# Designing a minibinder against RimP

## The starting design and how it sat

The starting design was an 89-residue minibinder, with one short strand and three helices, modelled against ribosome maturation factor RimP from Cyanobacteriota. All structures and binding effects described here were computed, not measured.

Target sequence (possibly one domain of the protein): MPHPLTDDLETLARPVVVAAHLEVQSVEVLAHRIPLTVVVRVQRADGTDVNLDECAAVSGPLAEAIEASGLLTMAYVLEVSSPGIGEDLHSDRDFVSFRGFPVEVLRRDADGAEVRRTGLLLGRDDQVVQLNERGRILRIPRDDVLRVRLTQAPPDS

Starting binder sequence: SGRFLKASGGARQLMAIAAALLLAALQAAGSAEEVARLRQEIRRILFQARMIRRNEGEDDEELDREFDELEKEYEEADREFDEIEREAQ

The predicted pose of the binder on its target:
């Protein structure tokens, strides 16, 4: 059953998203989350993937419009979502911030083949990326690491 | 399957909510159902806060230190929560 504010939020979001040269795919209110979460899914009219810069650019104006409307008087999270956005970890801050989250590490093995390892991120230092793969601690030399990517959000209820 | 997040009170607001929920979970340690529910909410909020910190981009060493301390507190409590849930099974 859609949340009572869904239509109002969609009506509010549509002109903001169109001004950013995107389309609203859907608006959903996840009232069971703490805090309440508004998901605005966006897409390009031509079918090509929306990039992170485009999502970021629309998120500020969307947040401002929602605040100005007074529709939400409680703490909330606005999520602007698109299937085309990758969540790669790059900076030292990323590797501190996402400790404990599920990641996929694409690494090169001794034979030069690309191998994927998954597990919970334990961190990265100057020498290694560490992850917990089902209870085993893997230390992957940093020079062997090609990419570290968040594989999923924490479990939903 | 990516996303960009904003919180009405920023990452600091989410951290405060997570800390409050962690205290609630510690006080509810005798109720496995309540502990399990609060663990899910805390994990979700910490994930959201990490994503918002990344998107905000500004250096704030004190906020990062506070976040690291909260994560450490959660990780220590998480082991205790595992035992509570296991004993309730």
């Amino acid at each position: 059953m859609p949340h009572p504010l869904t239509d109002d939020l969609e009506t509010l979001a549509r002109p903001v998203v169109v001004a950013a040269h995107l389309e609203v795919q859907s608006v959903e209110v996840l009232a069971h989350r703490i805090p309440l979460t508004v998901v605005v899914r966006v897409q390009r009219a031509d079918g090509t993937d929306v990039n992170l810069d485009e999502c970021a650019a629309v998120s500020g104006p969307l947040a401002e419009a929602i605040e100005a409307s007074g529709l939400l008087t409680m703490a909330y999270v606005l999520e602007v979502s698109s299937p085309g956005i990758g969540e790669d970890l790059h900076s030292d801050r990323d590797f501190v911030s996402f400790r404990g989250f599920p990641v996929e590490v694409l690494r090169r093995d001794a034979d030069g083949a690309e191998v994927r390892r998954t597990g919970l991120l334990l961190g990265r230092d100057d020498q290694v990326v560490q992850l917990n793969e089902r209870g085993r601690i893997l230390r992957i030399p940093r020079d062997d690491v090609l990419r570290v990517r968040l594989t999923q959000a924490p479990p939903d209820s | 399957s990516g996303r960009f997040l904003k919180a009405s009170g920023g990452a600091r607001q989410l951290m405060a909510i997570a800390a409050a929920l962690l205290l609630a979970a510690l006080q509810a340690a005798g109720s496995a159902e309540e502990v399990a529910r609060l663990r899910q909410e805390i994990r979700r909020i910490l994930f959201q806060a990490r994503m918002i910190r990344r998107n905000e981009g500004e250096d704030d060493e004190e906020l990062d230190r506070e976040f690291d301390e909260l994560e450490k507190e959660y990780e220590e409590a998480d082991r205790e929560f595992d035992e509570i849930e296991r004993e309730a099974q």

The binder's strand and flanking loops made backbone hydrogen bonds with target Tyr76, Leu78, Val80 and Ser82. Its first helix touched target Pro35 and Val77, while its second reached from target Arg33 and Ile34 to Phe98 and Phe101.

Each design below made three changes to the baseline, meaning the best binder up to that point. Changed residues always belong to the binder.

## The strand and the second helix

The first design combined Phe4→Tyr, Leu14→Phe and Glu41→Lys. Phe4 had rested against target Leu52, Cys55, Ala56 and Ser59, Leu14 against target Pro35 and Val77, and Glu41 against target Ile34. Given these changes, the design was expected to fall short of the baseline in binding. It could not be placed reliably on the target, so no contacts explained the loss.

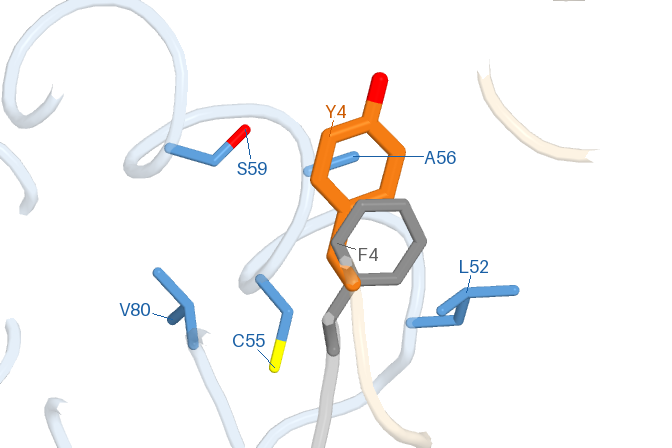
Phe4→Tyr is shown with the old side chain gray, the new one orange, and target Leu52, Cys55, Ala56, Ser59 and Val80 blue. These views use one predicted model apiece and draw its polar contacts as dashes; some don't hold up in repeat predictions, and the text doesn't count them.

Next came Lys6→Tyr, Leu21→Glu and Glu75→Asp. Lys6 had lain against target Ser59 and Gly60, while the other two had no steady partner. The changes produced far tighter predicted binding, and this design became the baseline. Tyr6 kept the backbone bond to target Leu78 and settled against target Ala63, Tyr76 and Leu78, a largely nonpolar patch that probably suited a ring better than a charged chain. The whole binder also shifted, gaining a backbone bond to target Val50 and losing a salt bridge to target Asp156, so Tyr6 could not take sole credit.

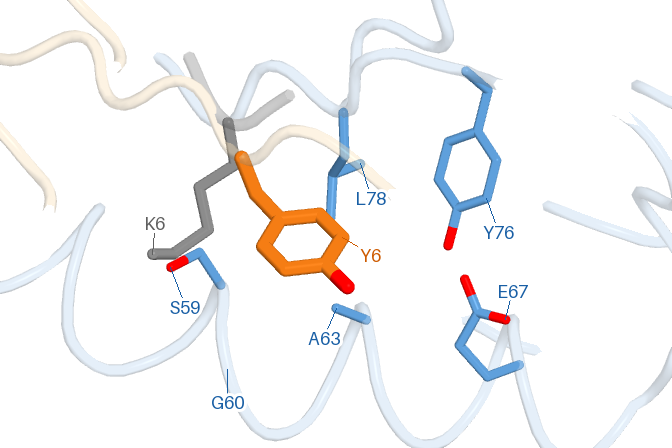
Lys6→Tyr is shown among target Ser59, Gly60, Ala63, Tyr76 and Leu78.

Another design carried Arg3→Gln, Arg54→Ala and Asp78→Trp. Arg3 had formed salt bridges with target Glu79 and Glu87, Arg54 had grazed target Ser91, and Asp78 had no lasting contact. Predicted affinity moved sharply downward. No dependable pose emerged, but removing a positive charge from beside two glutamates was a plausible cause.

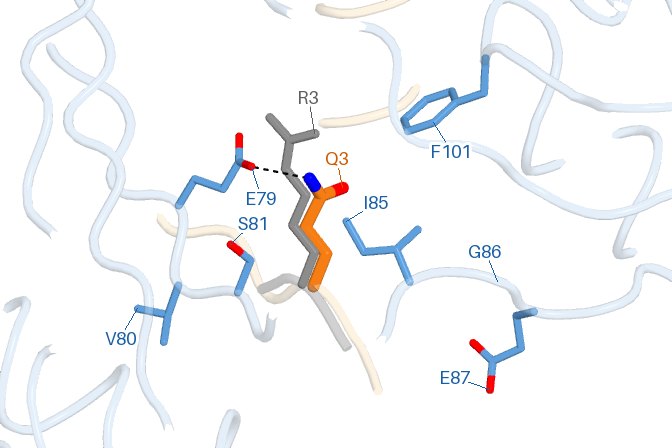
Arg3→Gln is shown with target Glu79, Ser81, Ile85 and Glu87.

Phe47→Lys, Arg50→Lys and Asp78→His followed. Phe47 had leaned on target Glu87, Phe98 and Leu150, and Arg50 had just reached target Ser97. Against the baseline, this design was predicted to bind far more weakly. None of the new residues held a steady contact, and lysine was probably a poor substitute for a ring on that partly hydrophobic surface.

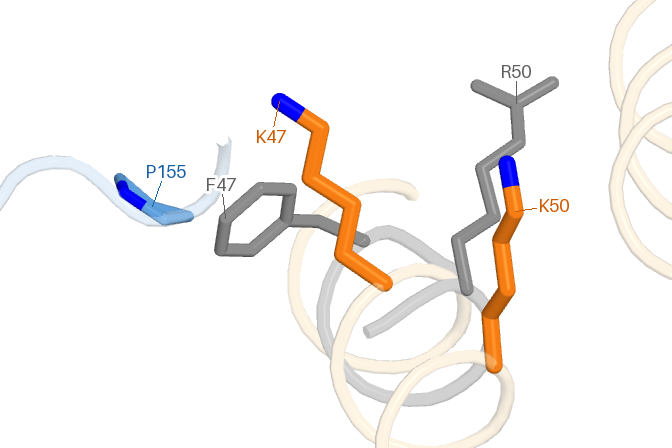
Phe47→Lys and Arg50→Lys are shown with target Pro155, the old binder laid onto the new pose.

The next changes were Phe4→Trp, Glu41→Gln and Arg44→Gln. Phe4 still lay against target Leu52, Cys55, Ala56 and Ser59, Glu41 no longer had a partner, and Arg44 sat against the like-charged target Arg33. The design was expected to surpass the baseline, and it replaced it. Trp4 met the same residues with a larger ring, and Gln44 kept its contact without the charge. Elsewhere, binder Gln48 gained a hydrogen bond to target Thr37, binder Met51 met target Glu87, and binder Glu71 formed a salt bridge with target Arg93. Fuller packing and reduced repulsion may both have helped.

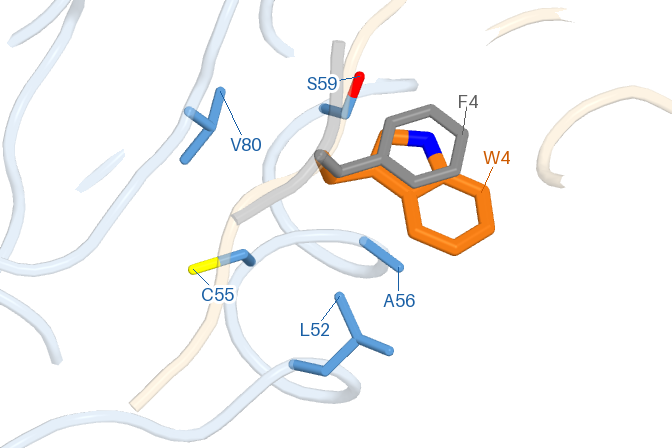
Phe4→Trp is shown against target Leu52, Cys55, Ala56, Ser59 and Val80.

## Along the strand to the N-terminus

Arg3→Phe, Leu5→Val and Arg43→Glu were tried together. Arg3 had paired with target Glu79, Leu5 had touched target Val77 and Glu79, and Arg43 had rested on target Phe101. The changes produced looser computed binding. Phe3 still lay against target Glu79 but could not form a salt bridge, the shorter Val5 only brushed the target strand, and Glu43 lost contact. Any of these losses could have outweighed the hydrogen bonds gained elsewhere.

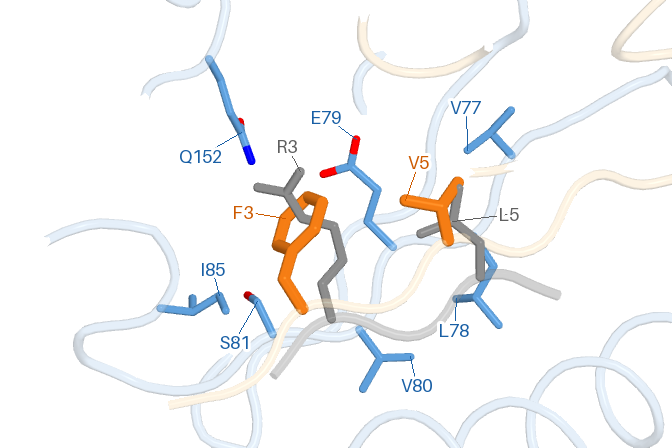
Arg3→Phe and Leu5→Val are shown with target Val77, Glu79, Ser81, Ile85 and Gln152.

The following design had Tyr6→His, Phe47→Ile and Asp75→His. Tyr6 had covered target Ala63, Tyr76 and Leu78, Phe47 had touched target Glu87 and Phe98, and Asp75 had paired with target Arg93. Predicted affinity hardly moved, and the baseline stayed. His6 still touched target Ala63 and Leu78, Ile47 met target Phe101, and His75 hydrogen-bonded to the backbone of target Gly100. Keeping a ring at position 6 and a hydrophobic group at 47 may have been enough.

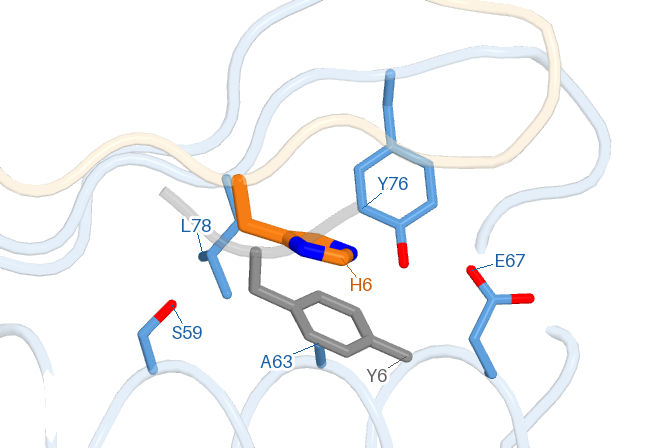
Tyr6→His is shown with target Ser59, Ala63, Glu67, Tyr76 and Leu78.

Leu5→Val returned alongside Ala7→Leu and Lys72→Arg. Leu5 had lain on target Val77 and Glu79, Ala7 had grazed target Tyr76, and Lys72 had no steady partner. This design was predicted to bind far more weakly than the baseline. Its placement was uncertain, so thinner packing at position 5 and crowding at 7 remained guesses.

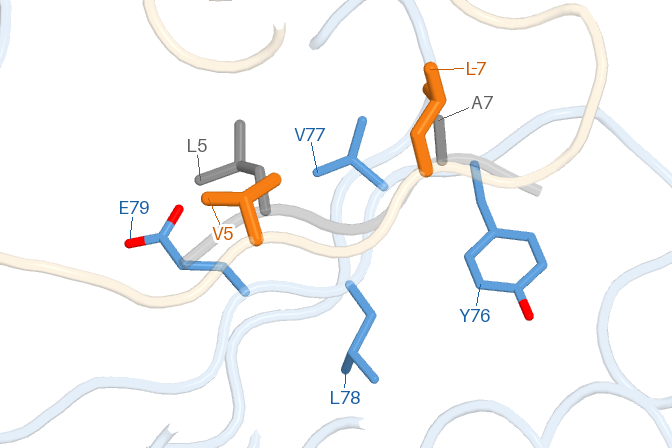
Leu5→Val and Ala7→Leu are shown beside target Tyr76, Val77, Leu78 and Glu79.

Ser1→Phe, Leu14→Met and Ile52→Tyr came next. Ser1 had made a backbone bond with target Val50, Leu14 had touched target Ile34 and Pro35, and Ile52 had skimmed target Val77. The design was expected to fall far short of the baseline. Phe1 lay on target Ile85 instead of bonding to Val50, Met14 kept both contacts, and Tyr52 held none. Binder Gly2 also lost its backbone pairing with target Ser82, suggesting that this end of the interface had frayed.

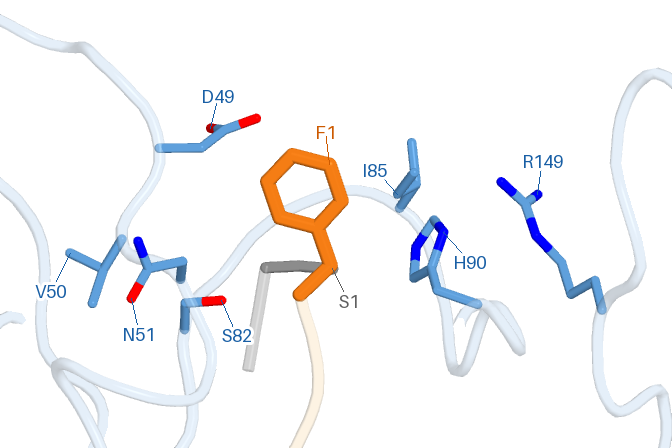
Ser1→Phe is shown with target Val50, Asn51, Ser82 and Ile85.

## The helix faces

Another design combined Gln40→Phe, Gln44→Glu and Ile45→Leu. Gln40 had no steady partner, Gln44 had rested on target Arg33, and Ile45 had brushed target Ile34. The changes produced much looser predicted binding. Phe40 reached target Pro154 and Pro155, but Glu44 only grazed target Arg33 despite its opposite charge, and Leu45 lost contact. The loss of hydrogen bonds to target Val50 and Thr37 may have contributed.

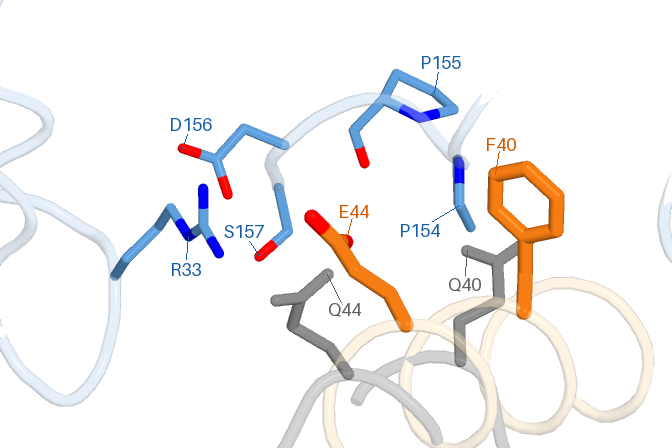
Gln44→Glu and Gln40→Phe are shown with target Arg33, Pro154 and Pro155.

Ala11→Glu, Asp68→Tyr and Glu71→Trp followed. Ala11 had lightly touched target Pro35, Ala75 and Tyr76, while Asp68 had grazed target Arg93 and Glu71 had formed a salt bridge with it. Modelled affinity moved steeply downward. Without a trustworthy pose the cause was unclear, though a new charge in nonpolar surroundings and the loss of acids near that arginine were both candidates.

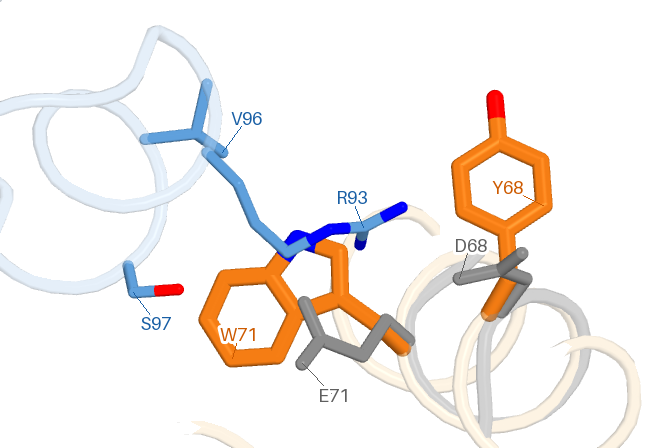
Glu71→Trp and Asp68→Tyr, laid onto the earlier design's pose, are shown with target Arg93, Val96 and Ser97.

## The strand, its loops and the helical rim

The next design had Tyr6→Lys, Gly10→Met and Arg50→Leu. Tyr6 had occupied its nonpolar patch, Gly10 had skimmed target Ala75, and Arg50 had bonded to target Asp94 and Ser97. It was predicted to bind far more weakly than the baseline. Lys6 turned back toward target Ser59 and Gly60, Met10 gained nothing, and Leu50 lost contact. This fitted a preference for a ring at position 6, although the lost polar bonds at 50 could also have mattered.

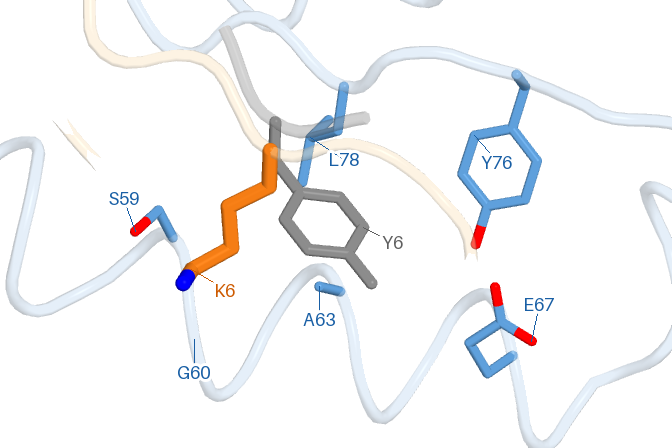
Tyr6→Lys is shown among target Ser59, Gly60, Ala63, Tyr76 and Leu78.

Gly2→Asp, Met15→Leu and Met51→Phe were then combined. The old residues had met target Ser82, Pro35 and Glu87, respectively. The design was expected to fall far below the baseline in binding. Asp2 kept its bonds and added contacts with target Asn51 and Leu52, Leu15 kept its partner, and Phe51 had none. Binder Ser1 lost its bond to target Val50, so a side chain at position 2 may have disturbed the terminus.

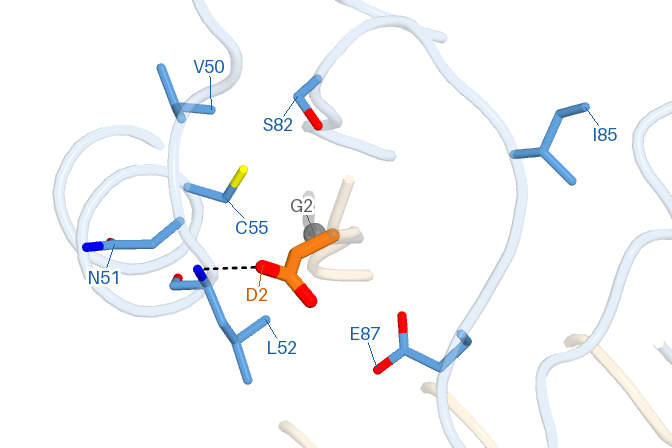
Gly2→Asp is shown with target Val50, Asn51, Leu52 and Ser82.

Another design carried Leu5→Ile, Glu71→Arg and Asp75→His. Leu5 had touched target Val77 and Glu79, and both acids had paired with target Arg93. The changes produced far looser predicted binding. Ile5 kept only target Glu79, while Arg71 and His75 moved to target Ser97 and Arg99, respectively. Since Asp75→His had appeared earlier without a net cost, losing both salt bridges or the Val77 contact seemed a likelier cause than that change alone.

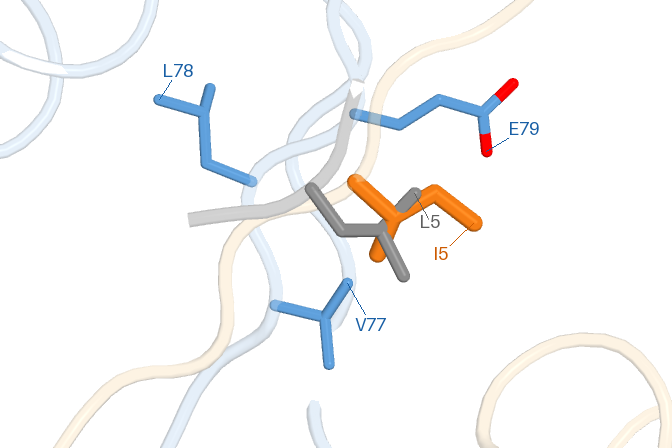
Leu5→Ile is shown beside target Val77, Leu78 and Glu79.

Leu14→Met, Gln44→Asn and Arg79→Gln were also tried. Leu14 had lain on target Ile34 and Pro35, Gln44 on target Arg33, and Arg79 near the like-charged target Arg99. Predicted affinity moved downward. Met14 kept its contacts, the shorter Asn44 only brushed the target, and Gln79 had no partner. Binder Glu71 lost its salt bridge to target Arg93, which may have helped outweigh any relief from repulsion.

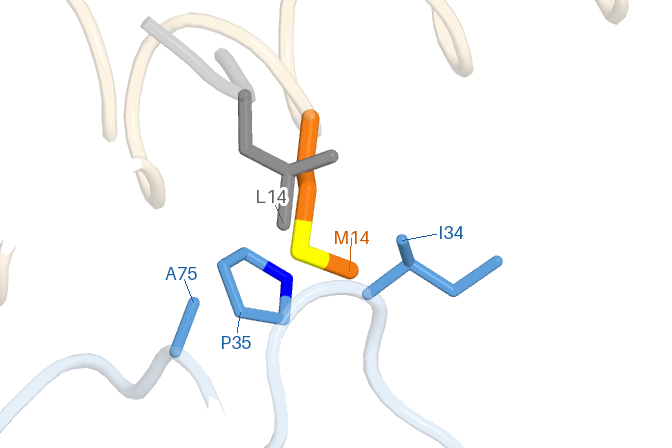
Leu14→Met is shown with target Ile34, Pro35 and Ala75.

## The whole interface

The best design carried Lys6→Tyr, Leu21→Glu and Glu75→Asp, together with Phe4→Trp, Glu41→Gln and Arg44→Gln. It was predicted to bind far more tightly than the start, with a confidently modelled interface.

Final binder sequence: SGRWLYASGGARQLMAIAAAELLAALQAAGSAEEVARLRQQIRQILFQARMIRRNEGEDDEELDREFDELEKEYDEADREFDEIEREAQ

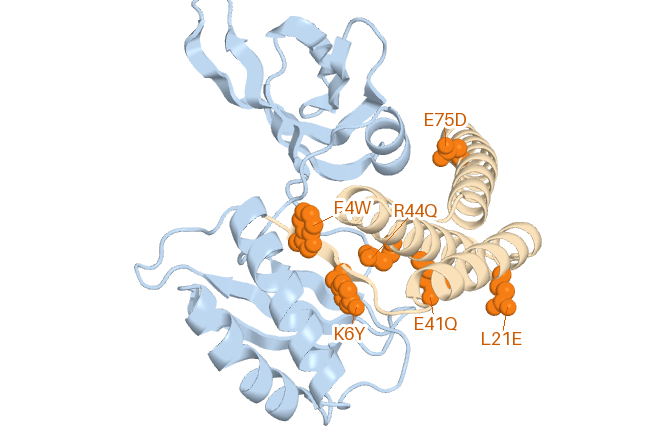
The final complex is shown with the target pale blue, the binder pale orange, and side chains that differ from the start as orange spheres.

Because no change was tested alone, the preferences at each position remained inferences. The predictions favored a binder strand paired along target residues 76 to 82, with tryptophan at binder position 4 against the target helix and a ring at 6 over target Ala63 and Leu78. They also favored small residues at 1 and 2, arginine at 3 beside target Glu79, and leucine at 5.

On the binder's helices, they favored neutral glutamine at 44 beside target Arg33, a hydrophobic residue at 47, arginine at 50 near target Asp94, and an acid facing target Arg93, particularly at 71. The predictions disfavored designs that added bulk at the N-terminus, put lysine at 6 or 47, or removed the charged partners of target Glu79 or all those of target Arg93.